# Mutating a minibinder against a Maritalea N-acetyltransferase domain

The target was an N-acetyltransferase domain-containing protein from Maritalea.

Target sequence: MSFVVTFEIRRALVEDKPDIKGILLSTFTHTWKPQLNERGLAKAAHFEQRVDDYLDQYCSHIFVAAEGGKTIRMVHWFGDFVAALHVSQEAQGRGVGSALLCYAENEIRQAHDKVRLETDTFNTQSRAFYKKHGFEEIKQYPDEEWDSGLTTILLRKRLS

Starting binder sequence: MSKVEKKLLKLAKEALKKIDGEEYDENYVARFVTRDDGKIEYHVLYKDKYYKLFEDGSSELLN

Computed backbone of the complex, before any changes:
């Protein structure tokens, strides 16, 4: 079957904040929230406010994939660390996440010899995605930021 | 479809024909990047390889 996907990659604008917020809240609700222990749920009680604060501080550091005027995926990195790469489920399987990751890697390689990122041990889809893209799982540790009961994985890909 | 998107698809097809022949795999992800200064770059992800596309139909492997 032929499948061609076109989209724009660009720096996020203030007008993109509602779409980015939707991506982050959907990811939280469908992926992360069901995995949290009671302490994690308590810390996450104000997650929407944390997203608002995050976007107020970092919107201009985020890059988006946009299709037909709608932001469908976002990526955020600093230094050699990819801090966020989220998709709505509609965007999964169309290569959008792969293209955003490749974009971030190409920008990062201008000054760094590796890319690092984190995911959770429960997130088998994310782990398979990064393994496909050449990432290696380096070490695991408890999620201390949220005290969630989850185990975090550090991944790394060396850049040529 | 916008003019930028039409140009993107034209450049992608021209580049893929050079890379893989007239029967190239039509499963690819074409995108354009709008830089902070307004300049547009044309890119394609094809068979896990990421290419920058040029007006003359040539391409440059980025990864």
């Amino acid at each position: 079957m032929s499948f061609v996907v076109t989209f724009e990659i660009r720096r996020a604008l203030v007008e993109d904040k509602p779409d980015i917020k939707g991506i982050l809240l959907s990811t939280f609700t469908h992926t992360w929230k069901p995995q949290l222990n009671e302490r994690g749920l308590a810390k996450a009680a104000h997650f929407e406010q944390r997203v608002d604060d995050y976007l107020d501080q970092y919107c201009s550091h985020i890059f988006v994939a946009a299709e037909g005027g709608k932001t469908i995926r976002m990526v955020h990195w600093f230094g050699d660390f990819v801090a966020a790469l989220h998709v709505s489920q509609e965007a999964q399987g169309r290569g959008v996440g792969s293209a955003l990751l490749c974009y971030a890697e190409n920008e990062i390689r201008q000054a760094h010899d590796k890319v690092r990122l984190e995911t959770d041990t429960f997130n088998t889809q994310s782990r398979a995605f990064y393994k496909k893209h050449g990432f290696e799982e380096i070490k695991q540790y408890p999620d201390e930021e949220w005290d969630s009961g989850l185990t975090t994985i550090l991944l790394r890909k060396r850049l040529s | 479809m916008s003019k930028v998107e039409k140009k993107l698809l034209k450049l992608a097809k021209e580049a893929l024909k050079k890379i893989d022949g007239e029967e190239y795999d039509e499963n690819y992800v074409a995108r354009f990047v709008t830089r902070d200064d307004g300049k547009i770059e044309y890119h394609v992800l094809y068979k896990d390889k990421y290419y920058k596309l040029f007006e003359d139909g040539s391409s440059e492997l980025l990864n």

Every structure and binding outcome here was predicted by computation, and none was measured in an assay.

## N27S

Let's begin with N27S, whose predicted affinity was improved over the starting design. On the binder's first strand, asparagine and serine alike only grazed target M1, S2 and F3. Nearby, though, binder V29 gained contact with target V5, and binder R31 hydrogen-bonded to the backbone of target A99. Perhaps the smaller side chain let the strand settle. This variant became the reference, the design to beat.

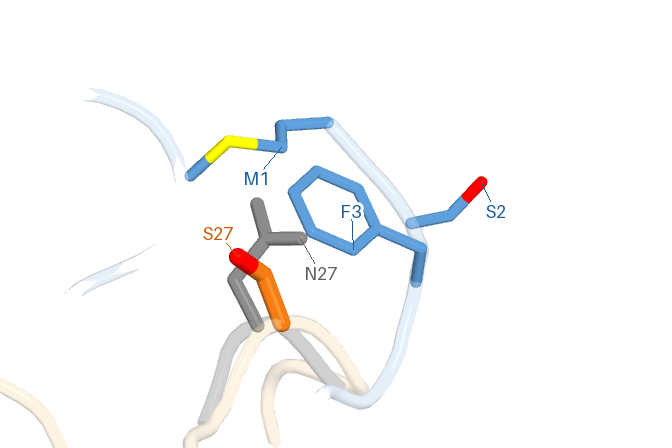
N27S beside target M1, S2 and F3, with the old side chain gray, the new one orange and target residues blue. The close-ups each come from a single predicted structure, whose polar contacts are dashed; the text goes by what most predictions agree on, which may be fewer bonds.

## E14K and R31H

Predicted binding after E14K and R31H was much stronger. Position 14, in the binder's helix, made no lasting target contact either way. On the first strand, H31 kept the arginine's contacts with target F7 and I9 but gave up those with A99. Meanwhile, binder Y50 reached target Y103, and binder L62 reached target N106.

A compact, mostly neutral ring may suit that hydrophobic patch better than a long, charged chain, but the two mutations were never separated. Both joined N27S in the reference.

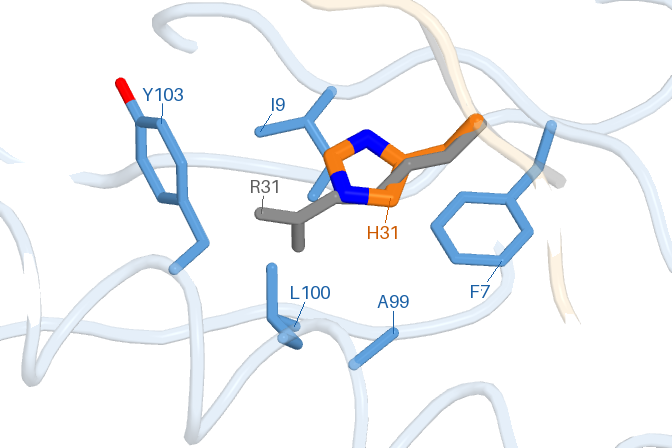
R31H with target F7, I9, A99, L100 and Y103.

## E5F and A30E

The variant with E5F and A30E showed greatly reduced predicted binding. In the binder's helix, F5 rested against target T6, which the glutamate had only brushed. On the first strand, A30 had paired through its backbone with target V5 and F7. E30 touched target V4 and hydrogen-bonded to T6, but lost the F7 pairing.

Binder S27 and Y28 also lost their bonds to target F3, and binder L9 left T6. Crowding around T6 may have pried the strands apart, though either mutation could have contributed. The reference stood.

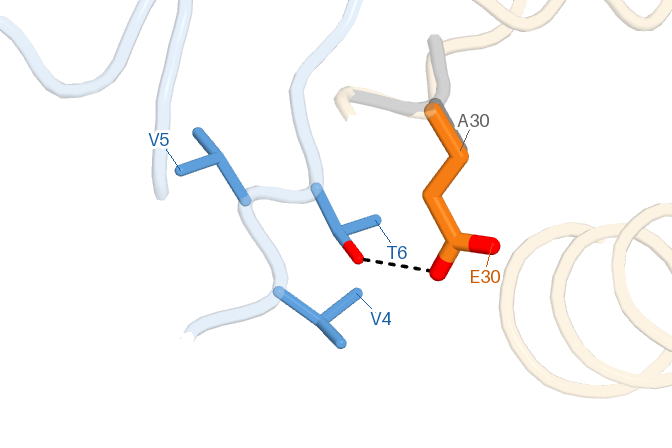
A30E with target V4, V5 and T6.

## Y50L

For Y50L, predicted affinity was compromised. From the binder's third strand, the tyrosine had lain against C102 and Y103 on a target helix, whereas leucine scarcely reached C102. Binder L62 also left target N106, and the bonds to target F3 disappeared. Leucine is hydrophobic, but apparently could not cover this surface as the tyrosine did.

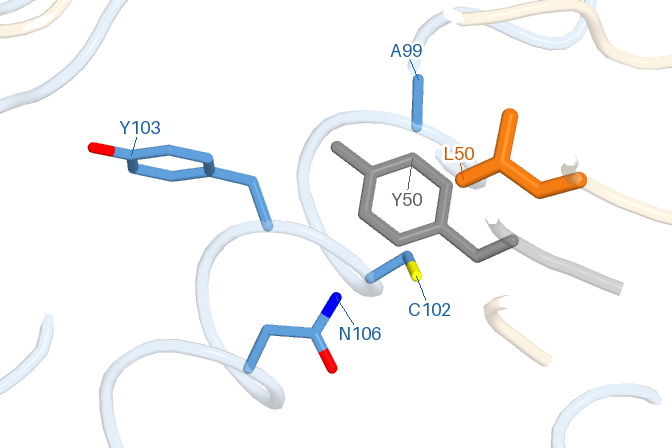
Y50L with target A99, C102, Y103 and N106.

## N63Y

Binding after N63Y was predicted to be weaker. The binder's last residue had only skimmed target C102 and R109. Tyrosine nestled against target C102, E105 and N106, hydrogen-bonding to E105 and the C102 backbone, while binder V29 lost target V5. With so much gained, the contacts didn't explain the result.

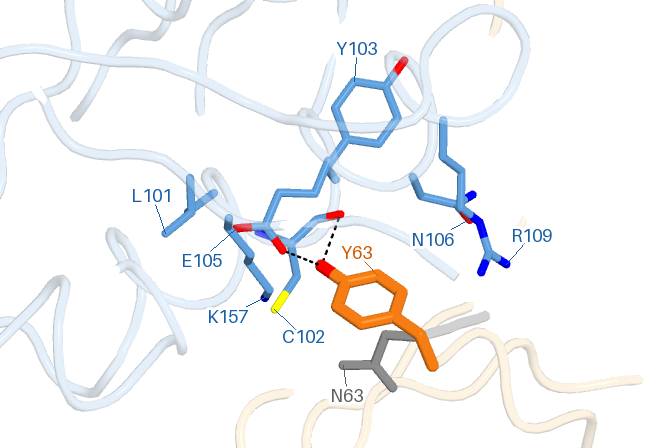
N63Y with target C102, E105, N106, R109 and neighbors.

## D48F and Y50F

The D48F and Y50F variant showed reduced binding in the prediction. In a binder loop, F48 leaned on target K132, which the aspartate had hardly met. F50, lacking the tyrosine's hydroxyl, contacted target S98, A99 and C102 but no longer Y103.

Binder L45 lost target S98 and A99, and binder R35 lost its hydrogen bond to Y103. The ring may have shifted into the leucine's place, although we can't assign the decline to one mutation.

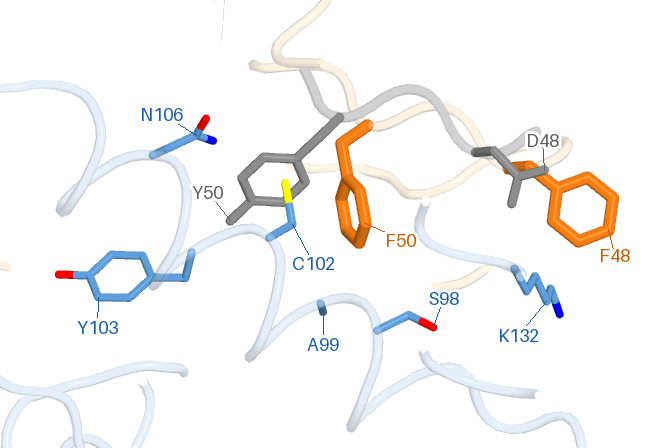
Y50F and D48F with target S98, A99, C102, Y103, N106 and K132.

## L45K

With L45K, modelled affinity was compromised. The leucine, on the binder's second strand, had covered target S98 and A99. Lysine gave that up and brought its positive charge near target K132, so repulsion and lost packing were both plausible causes. Binder Y50 shifted from target Y103 toward S98, binder R35 lost its bond to Y103, and binder V29 left target G95.

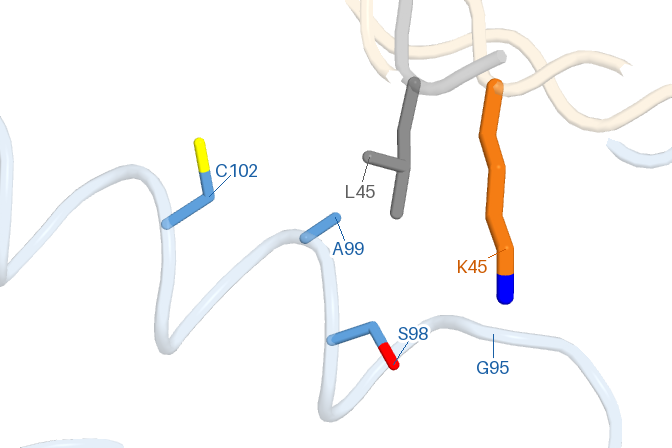
L45K with target G95, S98, A99 and C102.

## Y28W and T34W

After Y28W and T34W, computed binding was weaker. Both sat on the binder's first strand. Like the tyrosine, W28 paired with the backbone of target F3 and V5 and touched V4. W34 kept the threonine's hydrogen bonds to target E8 and I9 and added packing against E8, while binder V33 gained target I9. The contacts offered no clear cause, and neither tryptophan was tried alone.

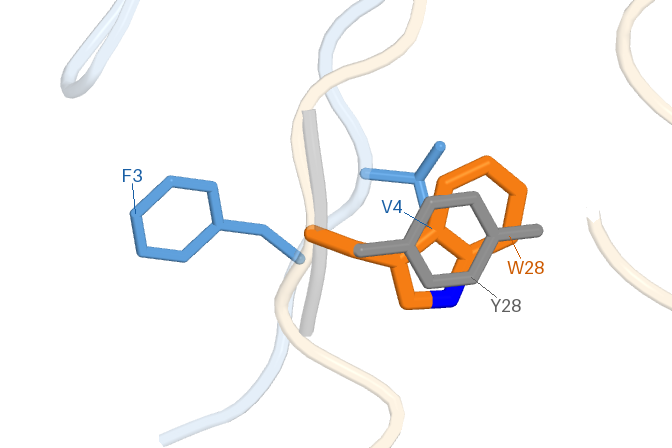
Y28W with target F3 and V4.

## L45Y and L62I

The variant carrying L45Y and L62I showed reduced predicted binding. Binder Y45 retained target S98 and A99 and extended to C102 and H133. In the binder's terminal loop, I62 stayed against target N106 but lost the leucine's backbone hydrogen bond to target R109. That loss may have mattered, or the tyrosine may have been too bulky; the pair couldn't tell us which.

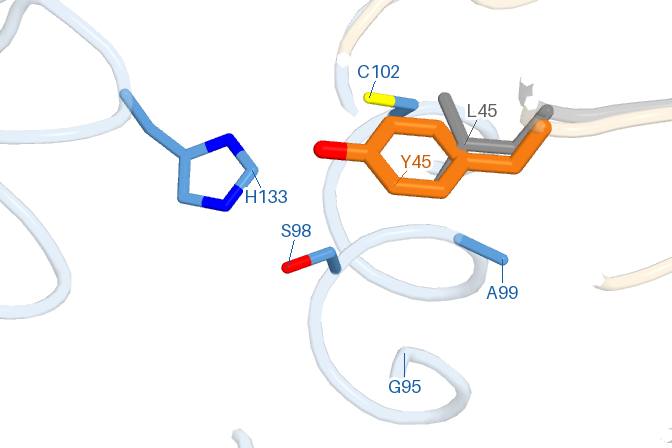
L45Y with target G95, S98, A99, C102 and H133.

## E26H and F32H

Predicted affinity for E26H with F32H was essentially unaltered. In the loop before the binder's first strand, H26 kept the glutamate's contact with target S2 and added a backbone hydrogen bond to it. H32 lost the phenylalanine's side-chain contact with target F7, yet still touched E8 and paired with the backbone of F7 and I9. That pairing may have mattered more than the ring's identity. Neither mutation was carried forward.

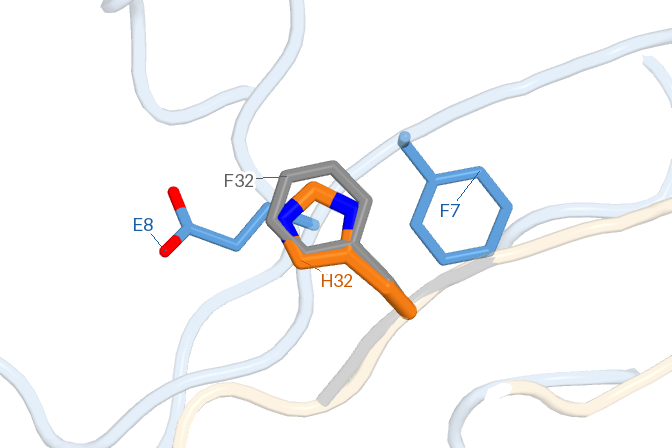
F32H with target F7 and E8.

## Y50A and N63D

Binding after Y50A and N63D was expected to be weaker. Binder A50 lost target Y103 and only grazed C102, and binder L62 left target N106. Binder D63, unlike the loosely placed asparagine, formed a salt bridge with target R109 and a hydrogen bond with S160. These didn't rescue the design. Given Y50L, the missing tyrosine was a likely cause, though D63 could also have contributed.

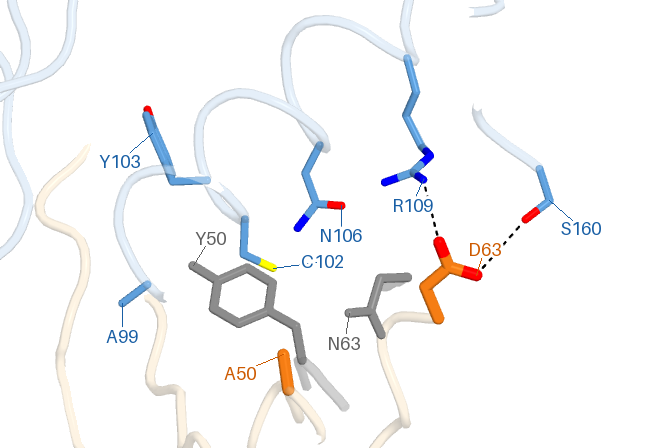
Y50A and N63D with target A99, C102, Y103, N106, R109 and S160.

## R35L

The R35L variant showed roughly unchanged predicted binding, and the reference stayed. The arginine, on the binder's first strand, had made a hydrogen bond to target Y103 and a salt bridge with E107. Leucine made no persistent contact at all. Such polar interactions compete with water, which may be why they were dispensable.

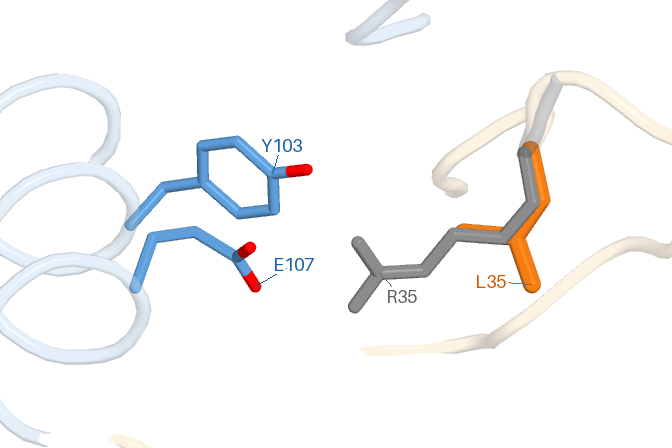
R35L with target Y103 and E107.

## A30R and D36S

For A30R with D36S, computed affinity was compromised. Binder R30 hydrogen-bonded to target T6 but lost the alanine's backbone pairing with V5 and F7. In the following loop, binder S36 gave up the aspartate's salt bridge with target R11. The bonds to target F3 went too, and binder E5 replaced L9 against T6.

We had now seen long side chains of either charge at position 30 accompany broken pairing. That suggested a shortage of room, although each came with a second mutation.

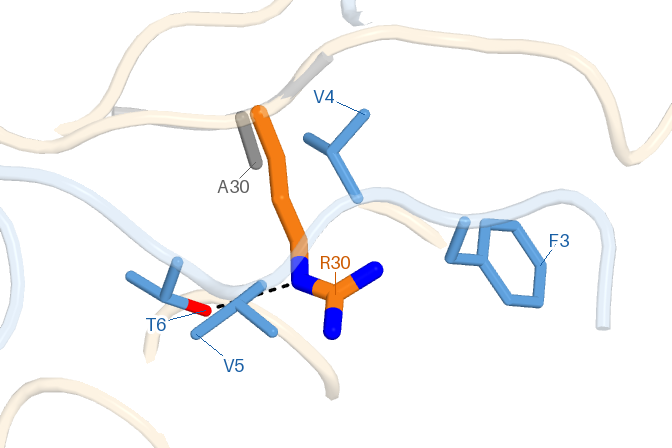
A30R with target F3, V4, V5 and T6.

## F32Y

After F32Y, predicted binding was about the same. The binder's tyrosine reproduced the phenylalanine's backbone pairing with target F7 and I9 and its packing against F7 and E8, although binder V29 lost target V5. The added hydroxyl seemed to be tolerated without helping, and the reference kept F32.

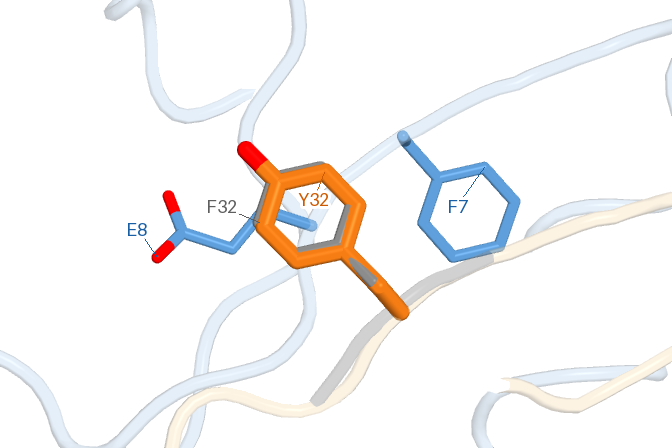
F32Y with target F7 and E8.

## V33G

The V33G variant showed reduced modelled binding. The valine had reached from the binder's first strand to target Y103, while glycine merely brushed target E8 and I9. Next door, binder T34 lost its hydrogen bonds to both E8 and I9. Valine favors strands and glycine is flexible, so the mutation probably loosened the pairing as well as removing a hydrophobic contact.

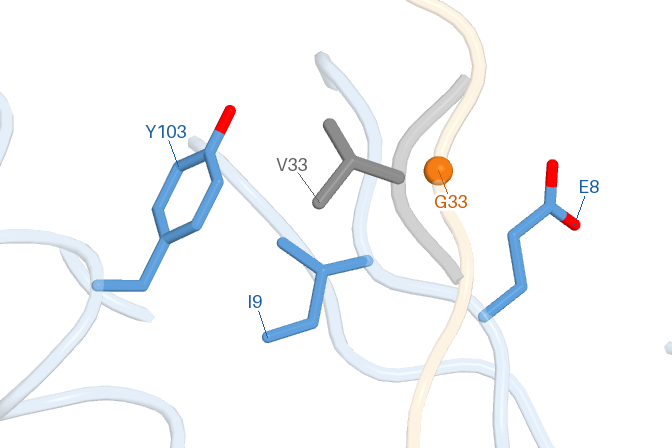
V33G with target E8, I9 and Y103.

## E5S

With E5S, predicted affinity was more or less unaltered. From the binder's helix, glutamate and serine both made only glancing contact with target T6, so there was presumably little to lose. Binder V29 again parted from target V5 without evident cost. The reference retained E5.

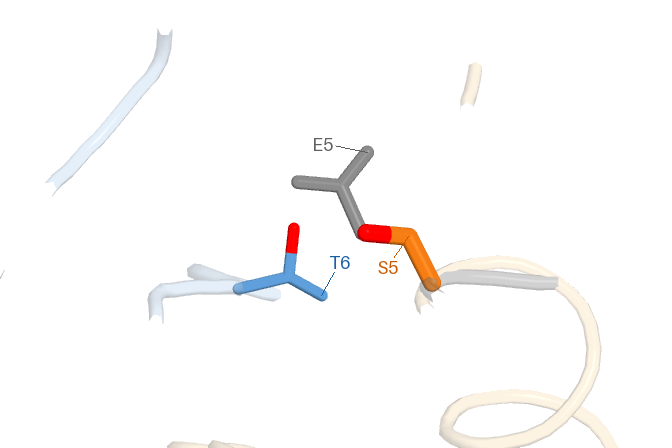
E5S with target T6.

## L8T

Computed binding after L8T was about the same. The leucine in the binder's helix had rested on target T6; the smaller threonine made no lasting contact, and binder E5 moved against T6 instead. Binder S27 lost its bond to target F3, and binder Y28 its pairing with F3 and V5. This end of the strand could apparently loosen at little cost, so its loosening probably didn't explain the earlier declines by itself. The mutation was not kept.

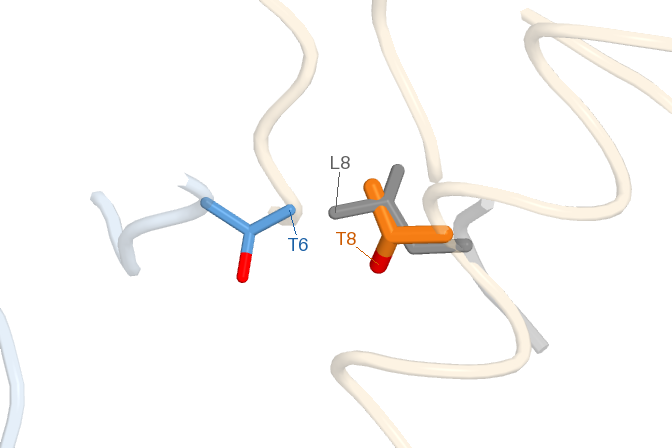
L8T with target T6.

## What this target wanted

The best design carried E14K, N27S and R31H. It was predicted to bind far better than the start, with a confidently modelled interface.

Final binder sequence: MSKVEKKLLKLAKKALKKIDGEEYDESYVAHFVTRDDGKIEYHVLYKDKYYKLFEDGSSELLN

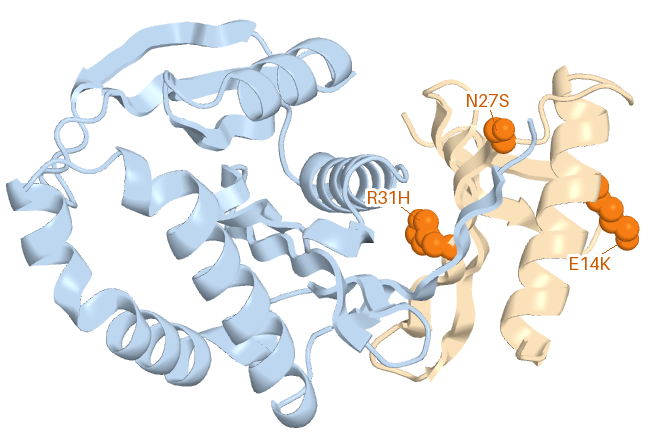
The final complex, with the target pale blue, the binder pale orange and the mutated side chains as orange spheres.

So what did the predictions favor? First, a binder strand paired along target F3 to I9, with the stretch from binder A30 to T34 apparently mattering most. They favored serine at 27, a small residue at 30, and valine at 33 against target Y103. Histidine at 31, against target F7 and I9, arrived with the largest gain, though it shared that credit with K14.

Second, they favored covering the target's helix, with binder L45 on S98 and A99, binder Y50 on C102 and Y103, and binder L62 by N106 and R109. Every variant that replaced one of these three was predicted to bind less well.

The predictions tolerated other rings at binder position 32 and the substitutions tried at 8, 26 and 35, as well as serine at 5. They argued against long side chains at 30, glycine at 33, positive charge at 45 near target K132, tyrosine at 63, and paired tryptophans at 28 and 34. Extra contacts alone did not ensure better predicted binding.